Target: Activator of Hsp90 ATPase homologue 1/2-like C-terminal domain-containing protein, from Bdellovibrionota: MEPIKSGSKQSATHKGSTPHSKLLVIDRQYDVPVEKLFAAFSSPEALKQWWWPEGIYTDHVEWEFRNGGRYYINMKGYEQGGGGMAGSIEEVVENERIVMTDQFANERGQPISAKEANMPGEWPEKGYITFEFESHGKERSGFTLSQEGIPNELQAECIQGWSQSFDKLQNYLKGSTSQH
Starting binder, the first reference: ERYGFSEKEIKEVKEFFAKHPEIKEEFLKRFGLTEEEFEEKINSPYAPSYLKFIIFFIIKKNQ

Computed backbone of the complex, before any changes:
């Protein structure tokens, strides 16, 4: 079976599942308007509060939040080492959708391959992350995360990581609302 | 110079897996690694924090 060839072709909504890498899908709902939820993705200051799971953080975010923009979010919380997540923001549709590549980064914020990053498992050249936002009324909203390229043997940890990050996002959104 | 696991972190991982050989065996089987390949990965000067996250997540879950 070939690794992740279908997902790399930018086929619309079904490209992300292969025998080696099932499409990862997570739904989340929040008690805020969709504009407020989406704004938490547009600000490096917001991303610093919620992007990484519990025990992990970023102190350096490069975030060109537009079609074709580049990004790097470093990953801190260990004694040393580094890198993080980097790639390109392929599409931004305000309050509706974000599509971004998902690549490993070295200590200098440059995208590197999974082999260069010494990761186990079979990884594509680029993973993809799609957030699809939806309004559920004036005071409620949500998104669906779809992530392509995570090897099946790593999906449990990835799901748990996102779950922790999205719980931090809940706290961030509540904190922003309560200050007013 | 190390950009992956620190010497302290490598010691911590090795001591845990020595104490819990069944967890090490499951990890190696899950990721299709030999012991030699695993040793190479944790001693590599270049590894992203994602690998650390996965390994320490497993360690913490079993403590």

Every structure and every outcome described here is computed by a prediction model; nothing has been measured at the bench.

## Trial 1: F53→W

True or false: relative to the reference, F53→W would favor binding to the target? F53 sits in the binder's last helix, packed on the target's P53 and M75, with its backbone hydrogen-bonded to the target's Y78.

True; the model predicts better binding, and W53 enters the reference. The new side chain keeps all those contacts and adds the target's I56, E157 and G161. The likely reason is size: a larger aromatic ring covers more of this mostly nonpolar patch.

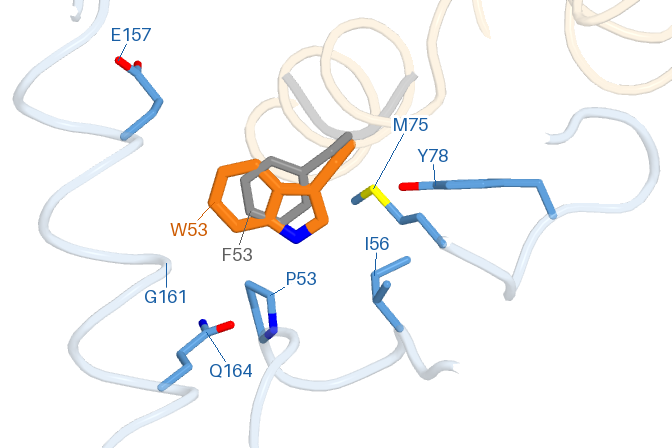
Close-up of F53→W, with the old side chain in gray, the new one in orange and the target's P53, I56, M75, Y78, E157, G161 and Q164 in blue. Here and below, any dashes link polar atoms that lie close in one sampled model; the text goes by what most predictions agree on, which may be fewer bonds.

## Trial 2: P48→K

Is P48→K a gain-of-affinity substitution? P48 lies in the loop just before the last helix, against the target's A117 and M119.

No, predicted affinity falls by a wide margin, so P48 stays. The model cannot settle on a confident placement for this variant, so there are no new contacts to read. A plausible cause is that a long, charged side chain suits these two nonpolar neighbors poorly.

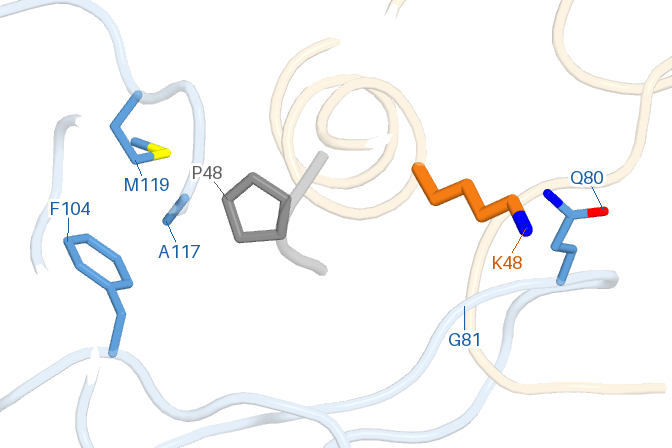
Close-up of P48→K, laid onto the earlier design's pose, with the target's Q80, G81, F104, A117 and M119.

## Trial 3: A47→Y with F56→V

Would A47→Y and F56→V together hurt how this binder sticks to the target? A47, in the same loop, has no steady contact with the target. F56, in the last helix, only grazes the target's Y78.

Yes, the pair is predicted to hurt badly, and the reference is unchanged. Y47 makes only light contact with the target's A117 and N118, while V56 still grazes Y78. Nearby, Y46 loses its backbone hydrogen bond to the target's N118, and W53 loses M75. Tyrosine's bulk may disturb the loop, but the trial cannot separate the two substitutions.

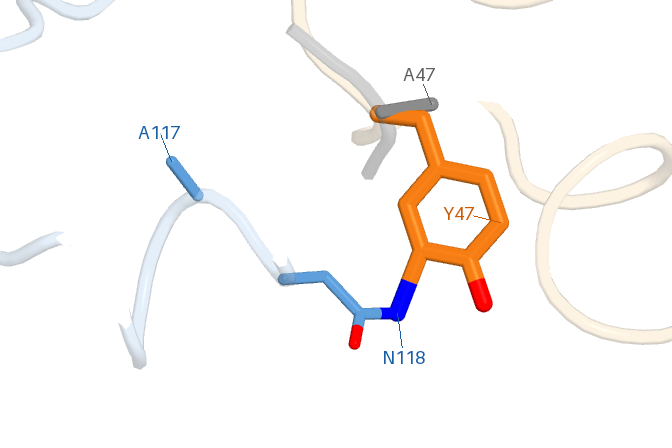
Close-up of A47→Y, with the target's A117 and N118.

## Trial 4: K41→M with P48→S

Does combining K41→M and P48→S improve complementarity at the interface with the target? K41, in the third helix, packs on the target's P120 and hydrogen-bonds to N118 through both backbone and side chain. P48 rests on A117 and M119.

Yes, binding is predicted to improve, and both substitutions join the reference. M41 gives up the side-chain hydrogen bond but keeps the backbone one and the packing on P120. S48 still touches A117 and M119, and its backbone now bonds with that of A117. Uncharged side chains may suit these nonpolar neighbors better, though the pair shares the credit.

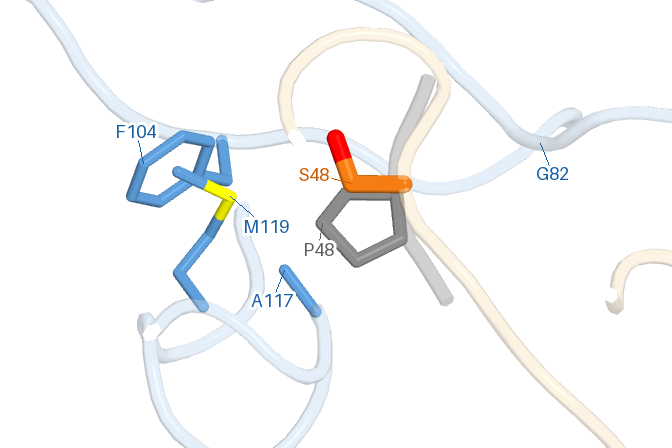
Close-up of P48→S, with the target's G82, F104, A117 and M119.

## Trial 5: L51→R

Good or bad for binding: L51→R? L51, in the last helix, packs on the target's N118 and P120.

Bad, and by a large predicted margin; L51 remains. R51 hydrogen-bonds to the backbone of the target's N118 and still packs on that residue, but it loses P120, as does the binder's M41 nearby. The new hydrogen bond probably does not repay the cost of putting a charge where a greasy side chain had been.

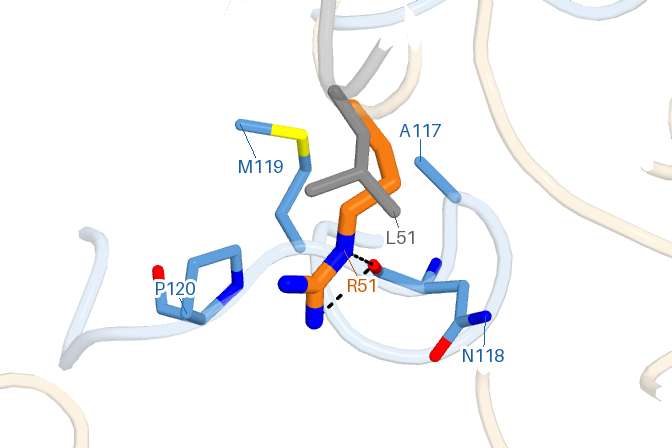
Close-up of L51→R, with the target's A117, N118, M119 and P120.

## Trial 6: E9→K with W53→M

Should E9→K and W53→M be avoided as a pair? E9, in the first helix, sits near the target's E79, which has the same charge. W53 packs on the target's P53, I56, E157 and G161, and its backbone bonds to Y78.

Yes, predicted binding drops sharply, and neither is kept. K9 now packs on E79, a pairing of opposite charges that ought to be welcome. M53, however, keeps only P53 and loses the backbone bond. Losing the broad aromatic ring is the likelier culprit, although this trial does not isolate it.

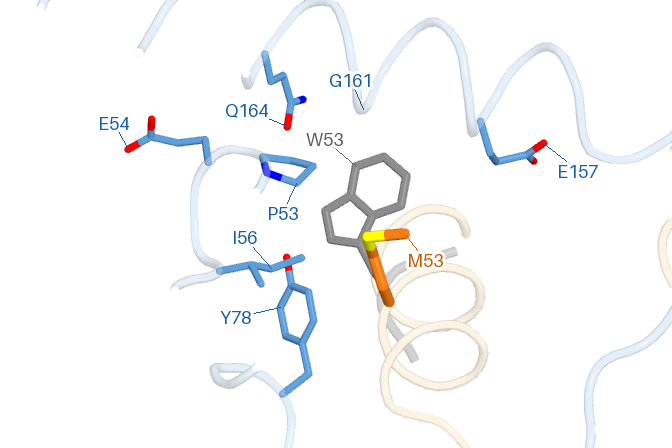
Close-up of W53→M, with the target's P53, E54, I56, Y78, E157, G161 and Q164.

## Trial 7: Y3→N with Y46→S

True or false: relative to the reference, Y3→N plus Y46→S would favor binding to the target? Y3, in the loop at the start of the binder, packs on the target's G81, G82 and E107. Y46, in the loop before the last helix, packs on I112 and A117, with a backbone hydrogen bond to N118.

False; binding is predicted to be about the same, and the reference stands. N3 and S46 make only slight contact with the target. Elsewhere, F5 gains a backbone hydrogen bond to the target's Q80, and S48 gains a side-chain bond to the backbone of A117. These may offset the lost packing, but the contacts alone do not settle it.

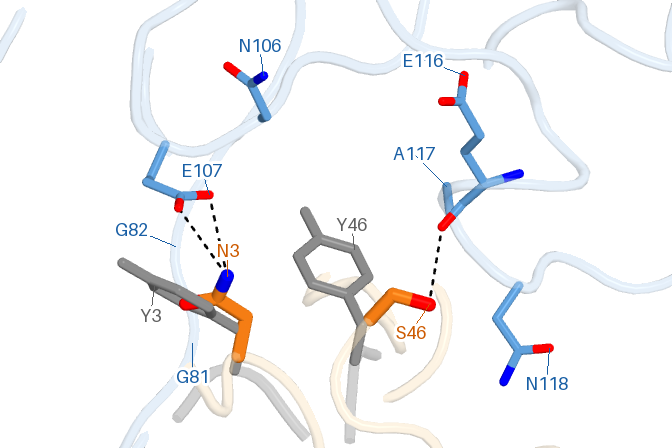
Close-up of Y46→S and Y3→N, with the target's G81, G82, N106, E107, E116, A117 and N118.

## Trial 8: F5→L with W53→T

Is F5→L combined with W53→T a gain-of-affinity change? F5, in the first loop, lightly touches the target's Q80. W53 still spans P53, I56, E157 and G161, bonded through its backbone to Y78.

No, it is predicted to reduce affinity greatly, and both original residues stay. L5 behaves much like F5. T53 keeps I56 and the backbone bond and adds a side-chain hydrogen bond to Y78, but loses P53, E157 and G161. The binder's F57 picks up P53 and G161. A small side chain probably leaves this patch underfilled, though F5→L came along too.

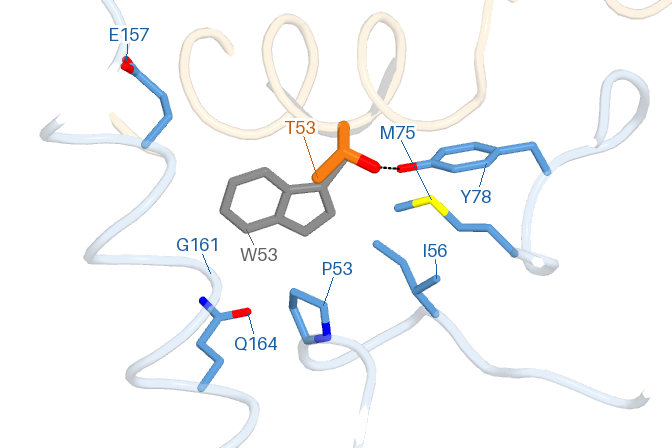
Close-up of W53→T, with the target's P53, I56, M75, Y78, E157, G161 and Q164.

## Trial 9: Y46→R

Would Y46→R hurt how this binder sticks to the target? Y46 packs on the target's I112 and A117, and its backbone bonds to N118.

No, likely no real effect is the prediction, and Y46 is retained. R46 loses those contacts and only brushes E116, A117 and N118, while F5 gains a backbone hydrogen bond to Q80. The losses look costlier than the outcome suggests; perhaps this position contributes little.

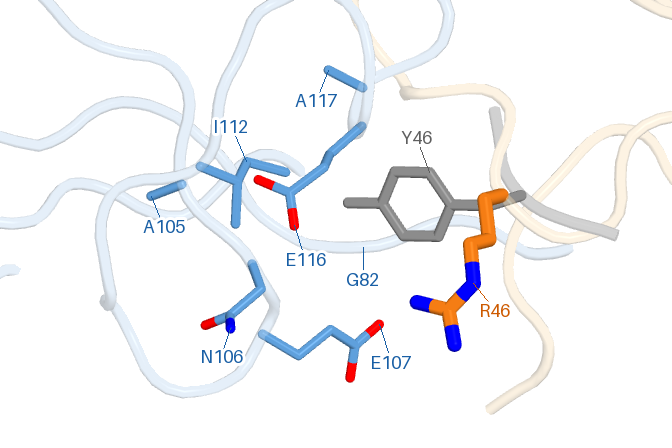
Close-up of Y46→R, with the target's G82, A105, N106, E107, I112, E116 and A117.

## Trial 10: F5→H with M41→I

Does the pair F5→H and M41→I improve complementarity at the interface with the target? F5 lightly touches the target's Q80. M41 packs on P120, with a backbone hydrogen bond to N118.

No, binding is predicted to worsen greatly, and the reference holds. Neither H5 nor I41 keeps a steady contact with the target. E9 gains a hydrogen bond to the backbone of E79, but S6 loses its own bond to that residue. Isoleucine is shorter than methionine and may not reach P120 as well; the two substitutions remain entangled.

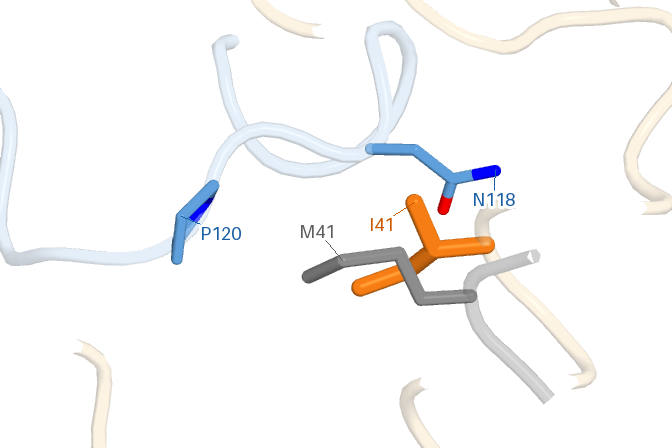
Close-up of M41→I, with the target's N118 and P120.

## Trial 11: S49→N with Y50→M

Good or bad for binding: S49→N together with Y50→M? Both positions are in the last helix. S49 packs on the target's M75 and Y78, and Y50 on W52, M75, F104 and M119.

Good, according to the prediction, and both enter the reference. N49 keeps its packing, extends it to G81 and G82, and hydrogen-bonds to the backbone of M75. M50 retains all four of the old residue's neighbors. Asparagine's longer polar side chain may explain part of the gain, but the trial does not divide the credit.

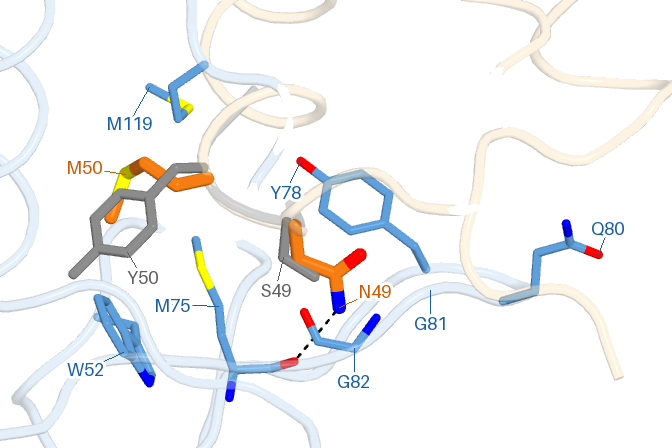
Close-up of Y50→M and S49→N, with the target's W52, M75, Y78, Q80, G81, G82 and M119.

## Trial 12: A47→N

Should A47→N be avoided? A47 lightly touches the target's G81, G82, A117 and N118.

Yes, predicted binding drops, so A47 stays. N47 gains a hydrogen bond to N118, yet Y46 loses A117 and its backbone bond to N118, and I54 loses E157. Asparagine's extra size may fit this close spot poorly.

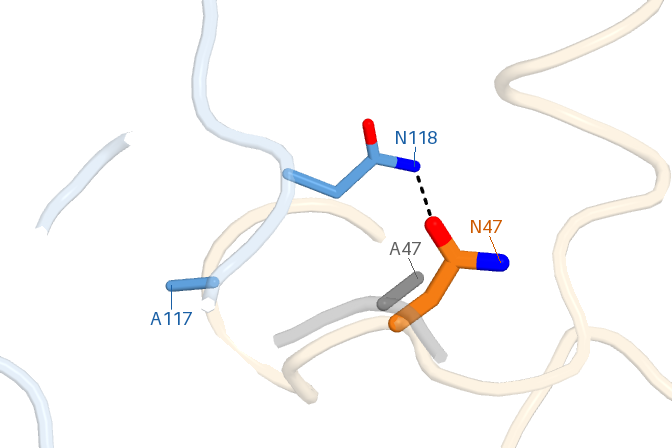
Close-up of A47→N, with the target's A117 and N118.

## Trial 13: K8→R with A47→S

True or false: relative to the reference, K8→R plus A47→S would favor binding to the target? K8, in the first helix, has no steady contact with the target; A47 makes only light ones.

False; binding is predicted to be essentially unaffected, and neither is adopted. R8 forms a salt bridge with the target's E79, and S47 hydrogen-bonds to N118. Meanwhile M41 loses its backbone bond to N118, and Y46 loses I112 and A117. Gains and losses may simply cancel.

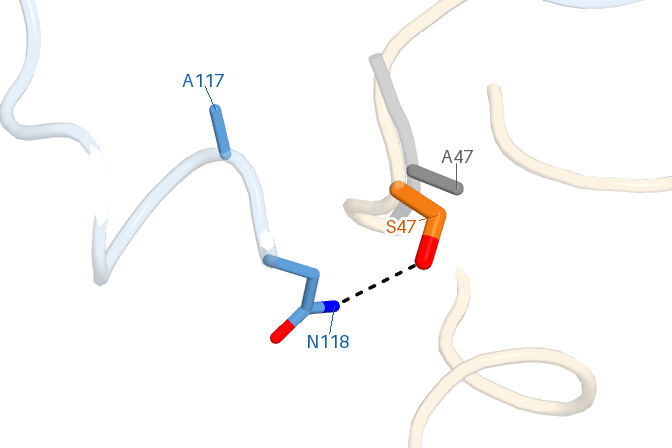
Close-up of A47→S, with the target's A117 and N118.

## Trial 14: Y46→Q with F57→Y

Is Y46→Q with F57→Y a gain-of-affinity pair? In the current reference Y46 hydrogen-bonds to the target's E107, packs on I112 and A117, and bonds through its backbone to N118. F57, in the last helix, packs on E157 and Q160.

No, predicted affinity is unchanged, and the reference remains. Q46 merely grazes E116 and A117, whereas Y57 keeps both of F57's contacts. The second result is easy to accept, since the aromatic ring is preserved; the contacts do not explain why losing Y46 costs so little.

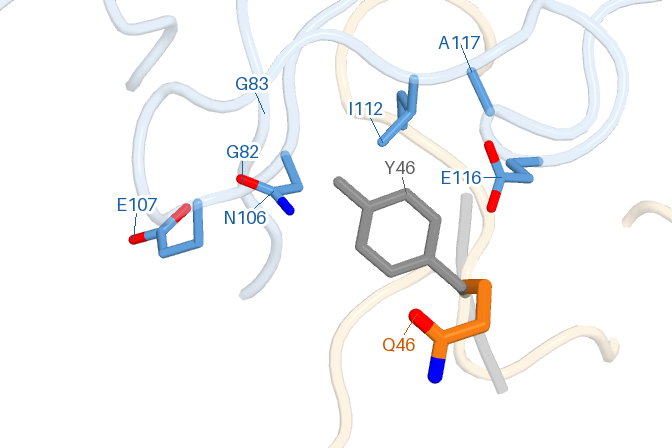
Close-up of Y46→Q, with the target's G82, G83, N106, E107, I112, E116 and A117.

## Trial 15: K8→R with F57→Y

Would K8→R and F57→Y hurt how this binder sticks to the target? K8 has no steady partner there, and F57 packs on E157 and Q160.

No, the model expects little real effect, and both are left out. R8 again pairs with the target's E79, and Y57 again holds E157 and Q160. M50 loses F104. The added salt bridge may be too weak to matter, or offset elsewhere.

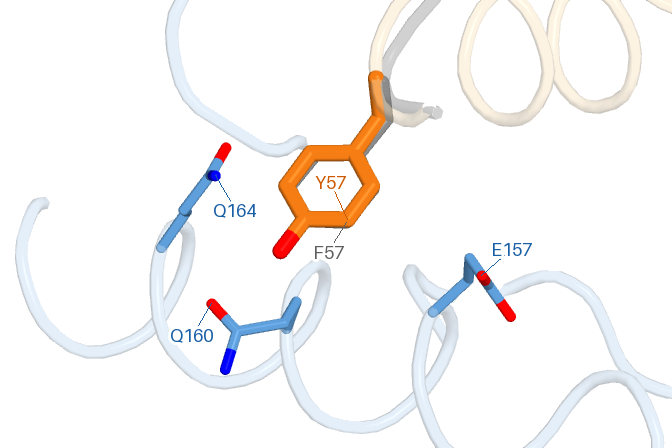
Close-up of F57→Y, with the target's E157, Q160 and Q164.

## Trial 16: Y46→Q with A47→S

Does joining Y46→Q and A47→S improve complementarity at the interface with the target? Y46 contacts E107, I112, A117 and N118; A47 lightly touches G81, G82, A117 and N118.

No, binding is predicted to be unchanged, and neither is taken up. Q46 has only faint contacts, S47 hydrogen-bonds to N118, and I54 loses E157. The new bond may offset some of what is lost.

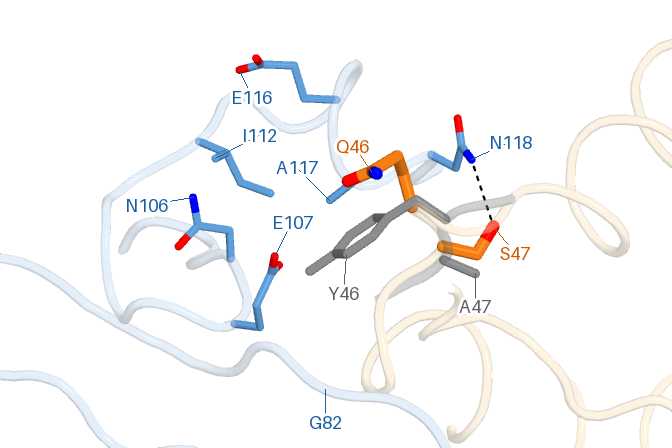
Close-up of Y46→Q and A47→S, with the target's G82, N106, E107, I112, E116, A117 and N118.

## The final design

Which binder comes out best? The reference set in trial 11, carrying F53→W, K41→M, P48→S, S49→N and Y50→M, is predicted to bind far better than the starting design.

Final binder: ERYGFSEKEIKEVKEFFAKHPEIKEEFLKRFGLTEEEFEEMINSPYASNMLKWIIFFIIKKNQ

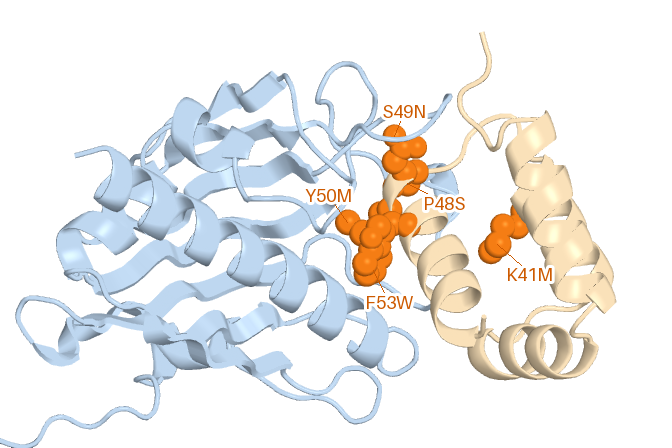
The whole final complex, with the target in pale blue, the binder in pale orange and the side chains that differ from the start as orange spheres.

## What does this target want from a binder?

The predictions favor a broad aromatic at position 53, against the target's P53, I56, M75, E157 and G161. Tryptophan beats phenylalanine there, while methionine and threonine each appear in pairs that fare far worse.

Around the target's A117, M119 and P120, they favor uncharged side chains: leucine at 51, methionine at 41 and a small residue at 48. Arginine at 51 and lysine at 48 are strongly disfavored, and isoleucine at 41 belongs to a poor pair. Asparagine at 49 and methionine at 50 are favored together, their separate shares unknown.

Position 47 is best kept small: alanine works, serine is tolerated in pairs, asparagine is worse, and tyrosine sits in a much worse pair. Position 46 is forgiving, and 8 and 57 accept the close relatives tried. R30, which pairs with the target's E157, and F31, which packs on P120, E153 and L154, were never varied; keeping them is prudent rather than proven. Above all, a new hydrogen bond or salt bridge is no guarantee of a gain if packing or fit suffers.